Designing an antibody against a WxcM-like domain-containing protein

The target is a WxcM-like domain-containing protein from Prevotellaceae, possibly a single domain of it: MEKKEEIILLPKIFDPRGSLTVTEEMKNIPFHIHRVEYLYGICQGKELEKYTEKESYKFYVALSGSFRITIQEDDDTKRDYMLNRPYQGLLIQGDTHYSIHDFSNGVVCLEIE

The starting antibody Fv, numbered sequentially along each chain: VH: QVQLQQSDAELVKPGASVKISCKASGYLLNFLIMHWAKQKPEQGLEWIGYIDADSGETKYNEKFKGKATLTADKSSSTAYMQLNSLTSEDSAVYFCKRQGSIHWGQGTTLTVSS VL: DIQMTQSPASLSVSVGETVTITCRASENIDYNLAWYQQKQGKSPQLLVYAADDLIDGVPSRFSGSGSGTQYSLKINSLQSEDFGSYYCQHEYNYPLTFGGGTRLEIK

Modelled complex:
Amino acid sequence: MEKKEEIILLPKIFDPRGSLTVTEEMKNIPFHIHRVEYLYGICQGKELEKYTEKESYKFYVALSGSFRITIQEDDDTKRDYMLNRPYQGLLIQGDTHYSIHDFSNGVVCLEIE
Amino acid sequence: QVQLQQSDAELVKPGASVKISCKASGYLLNFLIMHWAKQKPEQGLEWIGYIDADSGETKYNEKFKGKATLTADKSSSTAYMQLNSLTSEDSAVYFCKRQGSIHWGQGTTLTVSS
Amino acid sequence: DIQMTQSPASLSVSVGETVTITCRASENIDYNLAWYQQKQGKSPQLLVYAADDLIDGVPSRFSGSGSGTQYSLKINSLQSEDFGSYYCQHEYNYPLTFGGGTRLEIK
């Protein structure tokens, strides 16, 4: 069975004032952006159970700190991804069950859909 | 994960044209920017250009303008590179790579033989 | 076009040694440099992104460093599976030129 998720490396543009990373619909991610959410102030040990609907996408980036996404493929198959860089995201295709956990202190978890 | 499957090796005569394909497998991921590179034995890697499968926009290394033509079919998740007026200098392995992906295609070996 | 000068062109080294491969860009590329490993007959494999960011799954004996026009890939305590060719590539602007490559051979 083909994987429904992929790590995407985004451009990291250096500037003396700080680095810039761009996410652009239909360039870096294969969908039109309808919603941008970011989760912050997360209690230590929090775990989120998530599902991406059929015909939809989710894209996750750690804007600061880190978190982990575990993809549940079937009863006994899991794949685990650490997100800890603002220029690295996890693209998740529709009809996918996953959990988000291991949030670091001060994390900002970006979700684009 | 997205995998890139390139077409089979080609043996062709000088002066001919060839069209190399690169099919992205992976549900709904295949309409991003596709890059192409050339690798001759003993000469390393050269970037050829890219195609944006959604808009049709292309960018070419000037060295390959007129030699390579990049196209894409978004509906089949396939990018193509046509090489024209082939000479022995075009004998190489050609790779595709989707922008942002860590994975390359497996390579297509082109042999131009007189 | 930005030229990438990679050195050395080849090395013969023993398992356990430390190796440094360098790439010099003709212009500032501002950390926009990738390192690849390529085994005989295979596709390039990304090792380092953005000059110093080690790709997940790559052994920690690999490290990238540098800034401006000068960049290096270091392999500590070389293992037998590390032989092959290594390439740098800048991603600062088009064309995305590669270094000439380094063939790493195990004695």

The structures and binding effects below, however plausible, are computed and not measured.

Round 1. How would you classify heavy-chain R98P with light-chain Y49W and D53N: affinity-enhancing, affinity-reducing or neutral? Prediction: affinity-reducing. In the starting design, R98 forms a salt bridge with target E6, Y49 lies against target L9 and Y87, and D53 pairs with target R85. The variant has no reliable pose. Removing the charges behind both salt bridges is a plausible cause, though the swaps cannot be separated.

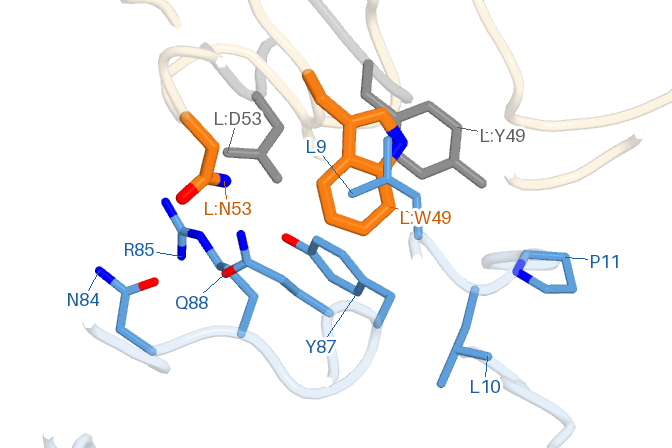
Light-chain Y49W and D53N near target L9, R85 and Y87, with old side chains gray, new ones orange and target residues blue. Throughout, dashed lines are the polar contacts of just the one model drawn; some don't hold up in repeat predictions, and the text doesn't count them.

Round 2. What would you expect from heavy-chain L29M and F31Y? Prediction: weaker binding, likely. In CDR-H1, L29 rests against target L91 and Q93, while F31 has no lasting contact. Both swaps are chemically mild, yet the variant cannot be placed with confidence, so the cause stays unclear.

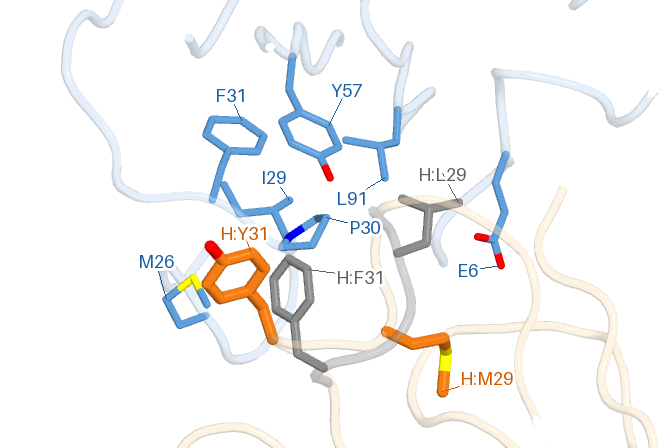
Heavy-chain L29M and F31Y, laid onto the earlier pose, near target P30, Y57 and L91.

Round 3. Does the variant with heavy-chain L29S and light-chain D30G bind more or less avidly than the running best? Prediction: less avidly. Serine shortens the side chain that meets target L91 and Q93, and glycine removes the one that meets target F14. Lost packing may matter, but no dependable pose emerges to confirm it.

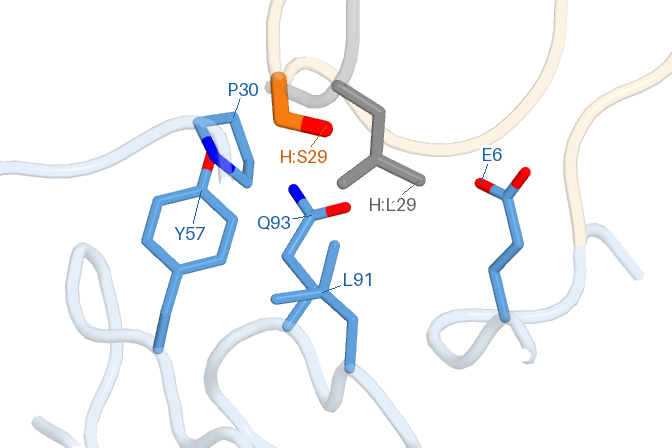
Heavy-chain L29S near target L91 and Q93.

Round 4. How would you classify heavy-chain F31I with light-chain D30K and D52N? Prediction: affinity-enhancing, and this becomes the running best. Heavy-chain position 31 and light-chain position 52 hold no steady contact before or after, and K30 only grazes target F14, where D30 packed. Heavy-chain I33 gains contact with target K27, while heavy-chain L28 loses its backbone hydrogen bond to target Y57 and heavy-chain L29 leaves target L91 and Q93. These contacts do not readily explain the gain.

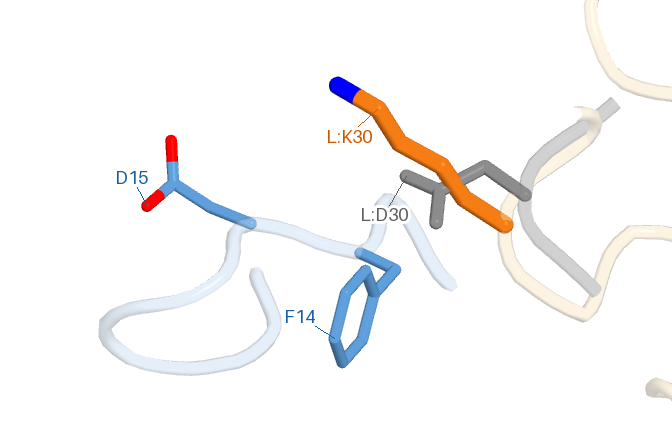
Light-chain D30K beside target F14 and D15.

Round 5. What would you expect from heavy-chain I31F and L32A? Prediction: much weaker binding. I31 has no stable contact, but L32 lies against target M26, I29 and P30, a hydrophobic patch that suits leucine. The variant yields no trustworthy pose. It both trims that leucine and undoes a swap from round 4, so neither change can take the blame alone.

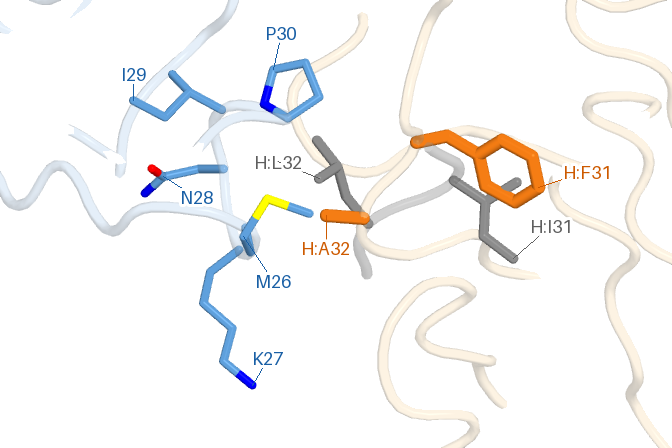
Heavy-chain L32A and I31F near target M26, I29 and P30.

Round 6. With heavy-chain N30F and light-chain P95I, is binding more or less avid? Prediction: more avid, and both swaps carry forward. N30 only brushed target M26 and P30, and neither new side chain holds a steady contact. Elsewhere, heavy-chain L32 reaches target N28, heavy-chain E57 forms a salt bridge with target K27, and light-chain K30 meets target I13. The benefit may be indirect, through how the loops sit.

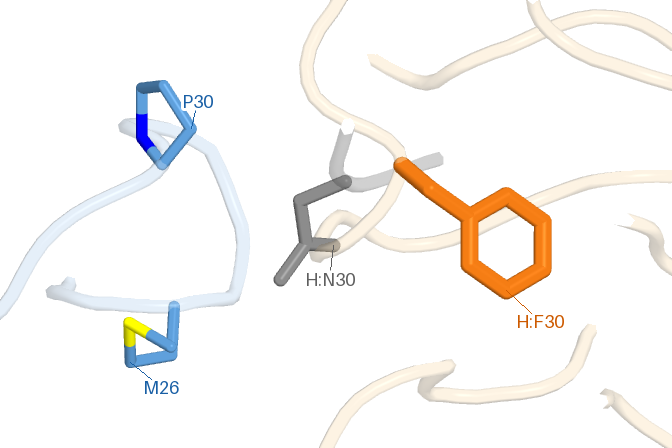
Heavy-chain N30F near target M26 and P30.

Round 7. How would you classify heavy-chain L29F and I33Y? Prediction: strongly affinity-reducing. L29 by now has no lasting contact, whereas I33 sits against target K27 and shares a backbone hydrogen bond with it. Two aromatic rings might crowd this part of CDR-H1, but the variant's pose is too uncertain to tell.

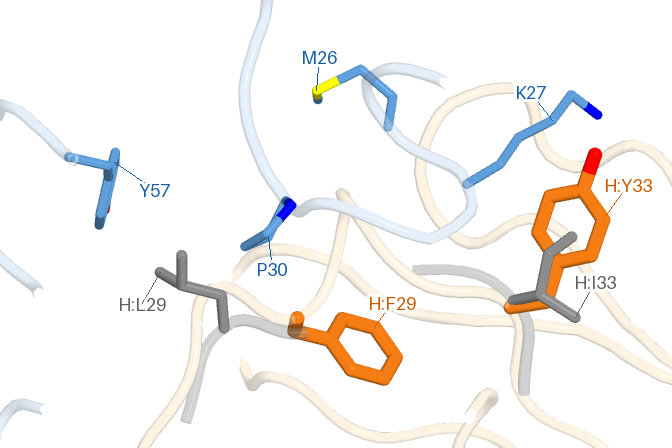
Heavy-chain I33Y and L29F, laid onto the earlier pose, near target M26, K27 and P30.

Round 8. What would you expect from heavy-chain Y27G and light-chain Y31Q? Prediction: much stronger binding, giving a new running best. Y27 lay against target K4 and E6 and hydrogen-bonded to the latter, while G27 just skims target E2 and K3. Q31 keeps the tyrosine's contact with target F14. Heavy-chain L28 now reaches target E5 and L91, and light-chain N32 meets target I13. A small, flexible glycine may let its neighbor settle in, though either swap could drive the gain.

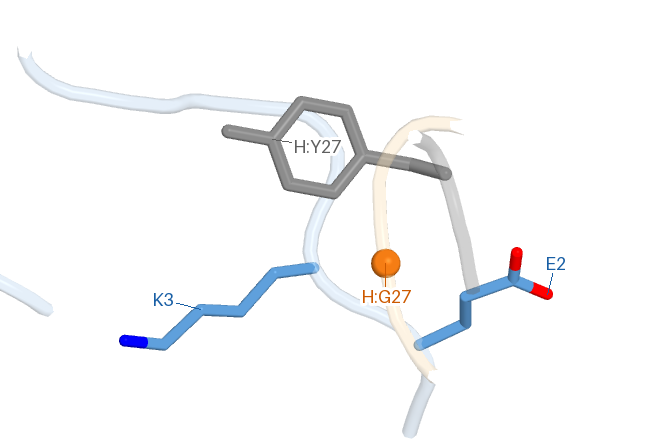
Heavy-chain Y27G near target E2 and K3, with the old binder laid onto the new pose.

Round 9. Do heavy-chain F30L and L32Y with light-chain Y94N bind more or less avidly than the running best? Prediction: far less avidly. F30 has come to span target P30 and L91, but leucine reaches only P30. Y32 keeps the old contacts and adds target N28. In CDR-L3, Y94 hydrogen-bonded to target E24 and lay against E24 and K27, all of which asparagine gives up. Heavy-chain L28 also leaves target L91. Losing two aromatic surfaces probably outweighs the additions.

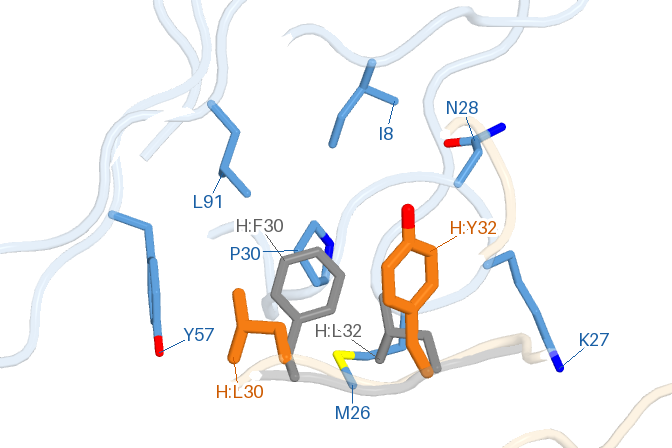
Heavy-chain L32Y and F30L near target M26, N28, P30 and L91.

Round 10. How would you classify heavy-chain S101G and light-chain D53E? Prediction: strongly affinity-reducing. In CDR-H3, S101 hydrogen-bonds to target E6 through a hydroxyl that glycine lacks. In CDR-L2, D53 engages target R85 and Y87, and glutamate keeps its charge but lengthens its reach. Either swap could upset a close polar fit, and no credible pose is available to decide.

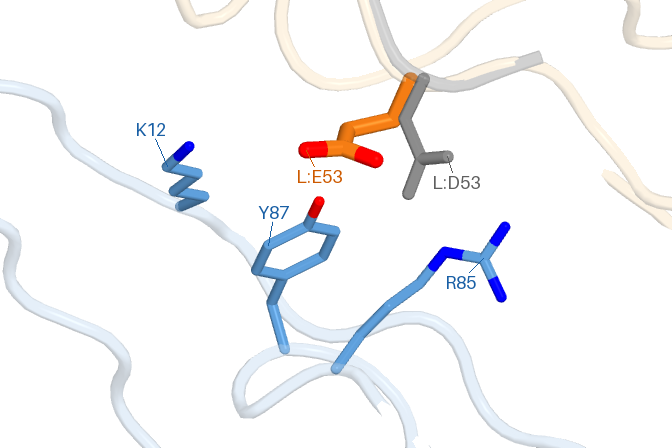
Light-chain D53E, laid onto the earlier pose, near target K12, R85 and Y87.

Round 11. What would you expect from heavy-chain F30K, D54T and S101N? Prediction: much weaker binding. K30 keeps contact with target P30 but misses L91, and T54 meets target M26 as D54 did. N101 hardly reaches target E6, losing the serine's hydrogen bond. New contacts from heavy-chain V2 and G26 apparently fail to compensate. Both replacements of S101 lose, hinting that a short hydroxyl suits this spot, though neither comes alone.

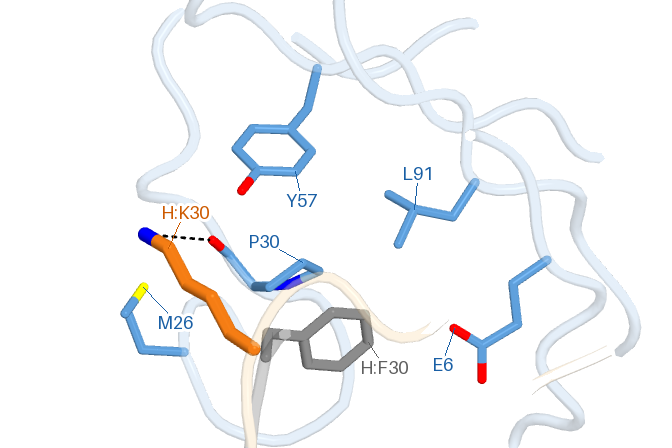
Heavy-chain F30K near target M26, P30 and L91.

Round 12. With heavy-chain L28H and light-chain A50S, is binding more or less avid? Prediction: less avid. L28 nestles among target K4, E5, E6, L91 and Q93, whereas histidine only brushes Q93. S50 retains the alanine's contact with target K12 but loses Y87. Although heavy-chain F30 gains target Y57, both swaps make a nonpolar side chain more polar and shed packing, which likely explains the decline.

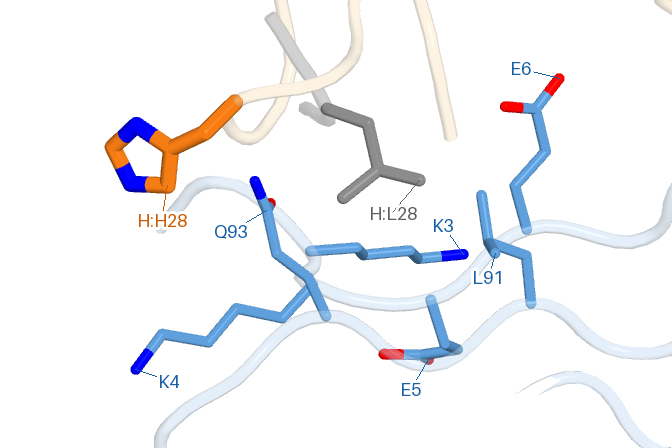
Heavy-chain L28H near target K4, E5, E6, L91 and Q93.

Round 13. How would you classify light-chain Q31A and Y94T? Prediction: affinity-reducing. Q31 rests against target F14, which alanine scarcely reaches. Threonine has a hydroxyl but seems too short to replace Y94, and the contacts with target E24 and K27 disappear. Heavy-chain L32 also loses target K27.

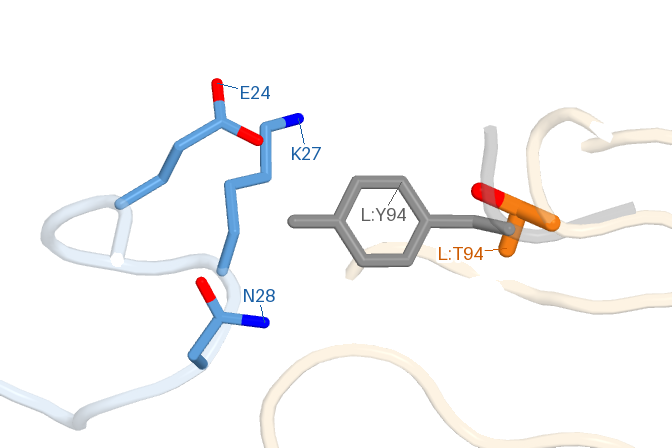
Light-chain Y94T near target E24, K27 and N28.

Round 14. What would you expect from light-chain K30G, N32R and D53E? Prediction: much weaker binding. G30 keeps the backbone hydrogen bond to target F14 but loses the lysine's packing against I13 and F14. R32 meets target I13, as N32 did. E53 keeps the bonds to target R85 and Y87 and adds a salt bridge to K12, but no longer packs against R85. Light-chain Y94 loses its packing with target E24. The extra salt bridge seemingly cannot offset the lost packing.

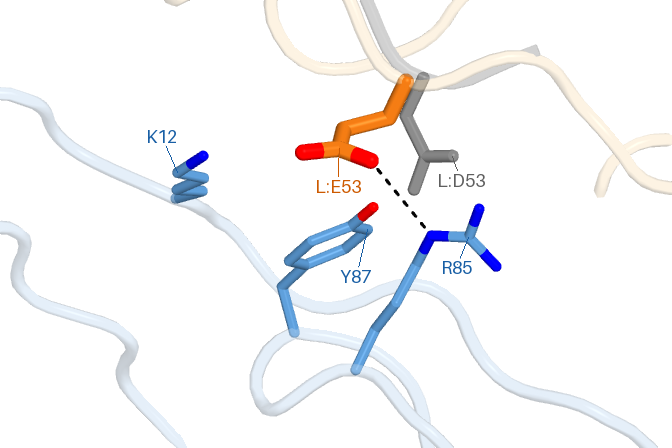
Light-chain D53E near target K12, R85 and Y87.

Round 15. Do heavy-chain R98F and light-chain N32F bind more or less avidly than the running best? Prediction: far less avidly. Phenylalanine cannot reproduce the salt bridge from R98 to target E6, and it adds bulk where N32 meets target I13. The pose becomes unreliable, as in round 1, which also replaced R98. That points to the arginine without proving the case.

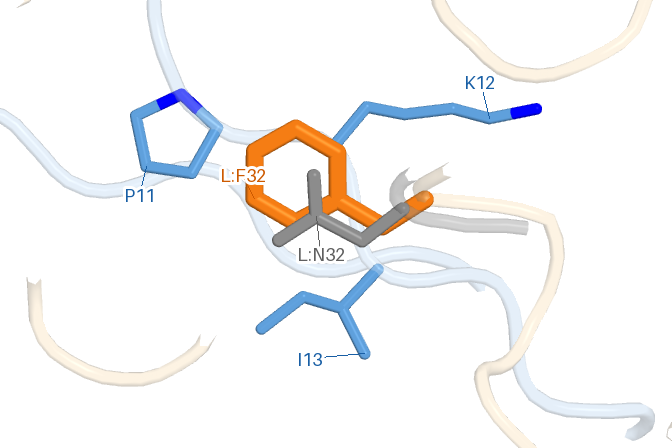
Light-chain N32F near target P11, K12 and I13.

Round 16. How would you classify heavy-chain L32A and D52N? Prediction: affinity-enhancing, and this becomes the running best. A32 keeps target M26 and K27 but gives up I29 and P30. In CDR-H2, N52 trades a salt bridge with target K27 for a hydrogen bond to the backbone of M26, using an amide donor that aspartate lacks. Heavy-chain G27 gains a backbone hydrogen bond to target Q93 and heavy-chain Q99 meets target N28, while heavy-chain F30 loses target L91 and heavy-chain E57 its salt bridge. L32A was also in the losing variant of round 5, so its effect may depend on its surroundings.

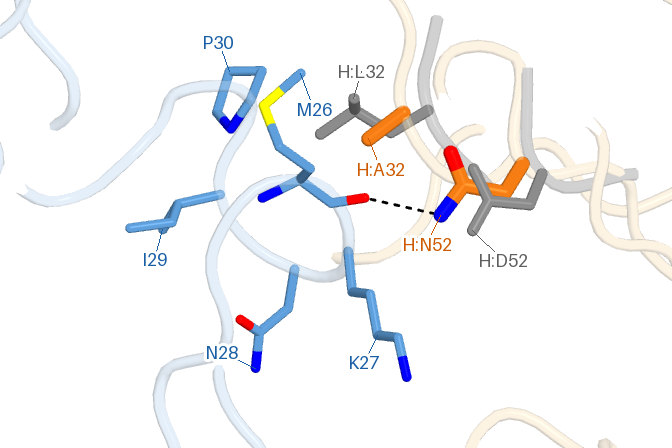
Heavy-chain L32A and D52N near target M26, K27, I29 and P30.

Round 17. What would you expect from light-chain L54I and Y94F? Prediction: roughly unchanged binding, so the running best stays. Position 54 only skims target R85 either way. F94 loses the hydrogen bond to target E24 but still lies against E24, K27 and N28. Alongside rounds 9 and 13, this suggests that the ring matters more than the hydroxyl.

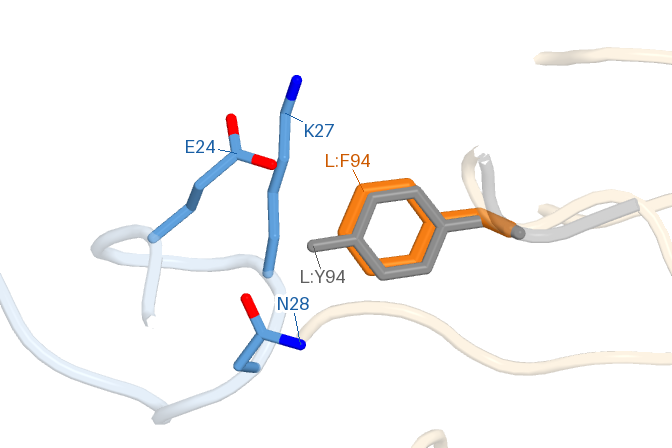
Light-chain Y94F near target E24, K27 and N28.

The overall best is the round 16 design, which has a confidently modelled interface and is predicted to bind far better than the start. It carries heavy-chain Y27G, N30F, F31I, L32A and D52N, and light-chain D30K, Y31Q, D52N and P95I.

Its sequence is: VH: QVQLQQSDAELVKPGASVKISCKASGGLLFIAIMHWAKQKPEQGLEWIGYINADSGETKYNEKFKGKATLTADKSSSTAYMQLNSLTSEDSAVYFCKRQGSIHWGQGTTLTVSS VL: DIQMTQSPASLSVSVGETVTITCRASENIKQNLAWYQQKQGKSPQLLVYAANDLIDGVPSRFSGSGSGTQYSLKINSLQSEDFGSYYCQHEYNYILTFGGGTRLEIK

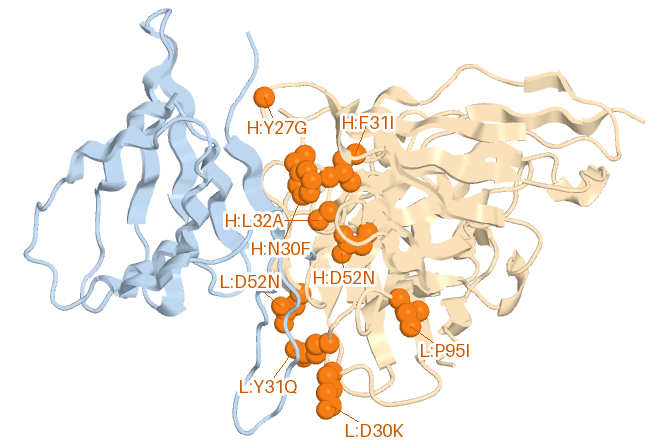
The whole final complex, with the target pale blue, the binder pale orange and side chains that differ from the start as orange spheres.

What does this target want from a binder? Since swaps always come in groups, each preference is an inference. Along the target's N-terminal strand, the predictions favor a positive heavy-chain R98 and a short, hydroxyl-bearing S101 facing target E6, with heavy-chain G100 and I102 and light-chain Y49 holding target L9. They favor a small heavy-chain G27 beside a hydrophobic L28, which covers target K4 to E6 and Q93.

At the target loop from E24 to P30, the predictions favor aromatic rings at heavy-chain 30 and light-chain 94, and heavy-chain A32 together with the hydrogen-bond donor N52. Target I13 and F14 suit side chains with some reach, such as light-chain K30 and Q31. Target R85 and Y87 suit the short acid of light-chain D53, with a nonpolar light-chain A50 against Y87.

The predictions argue against removing the partners of target E6, putting polar residues at heavy-chain 28 or 30, shrinking light-chain 94, or adding bulk at heavy-chain 33 or light-chain 32. They also caution against counting on a new salt bridge when it costs close packing.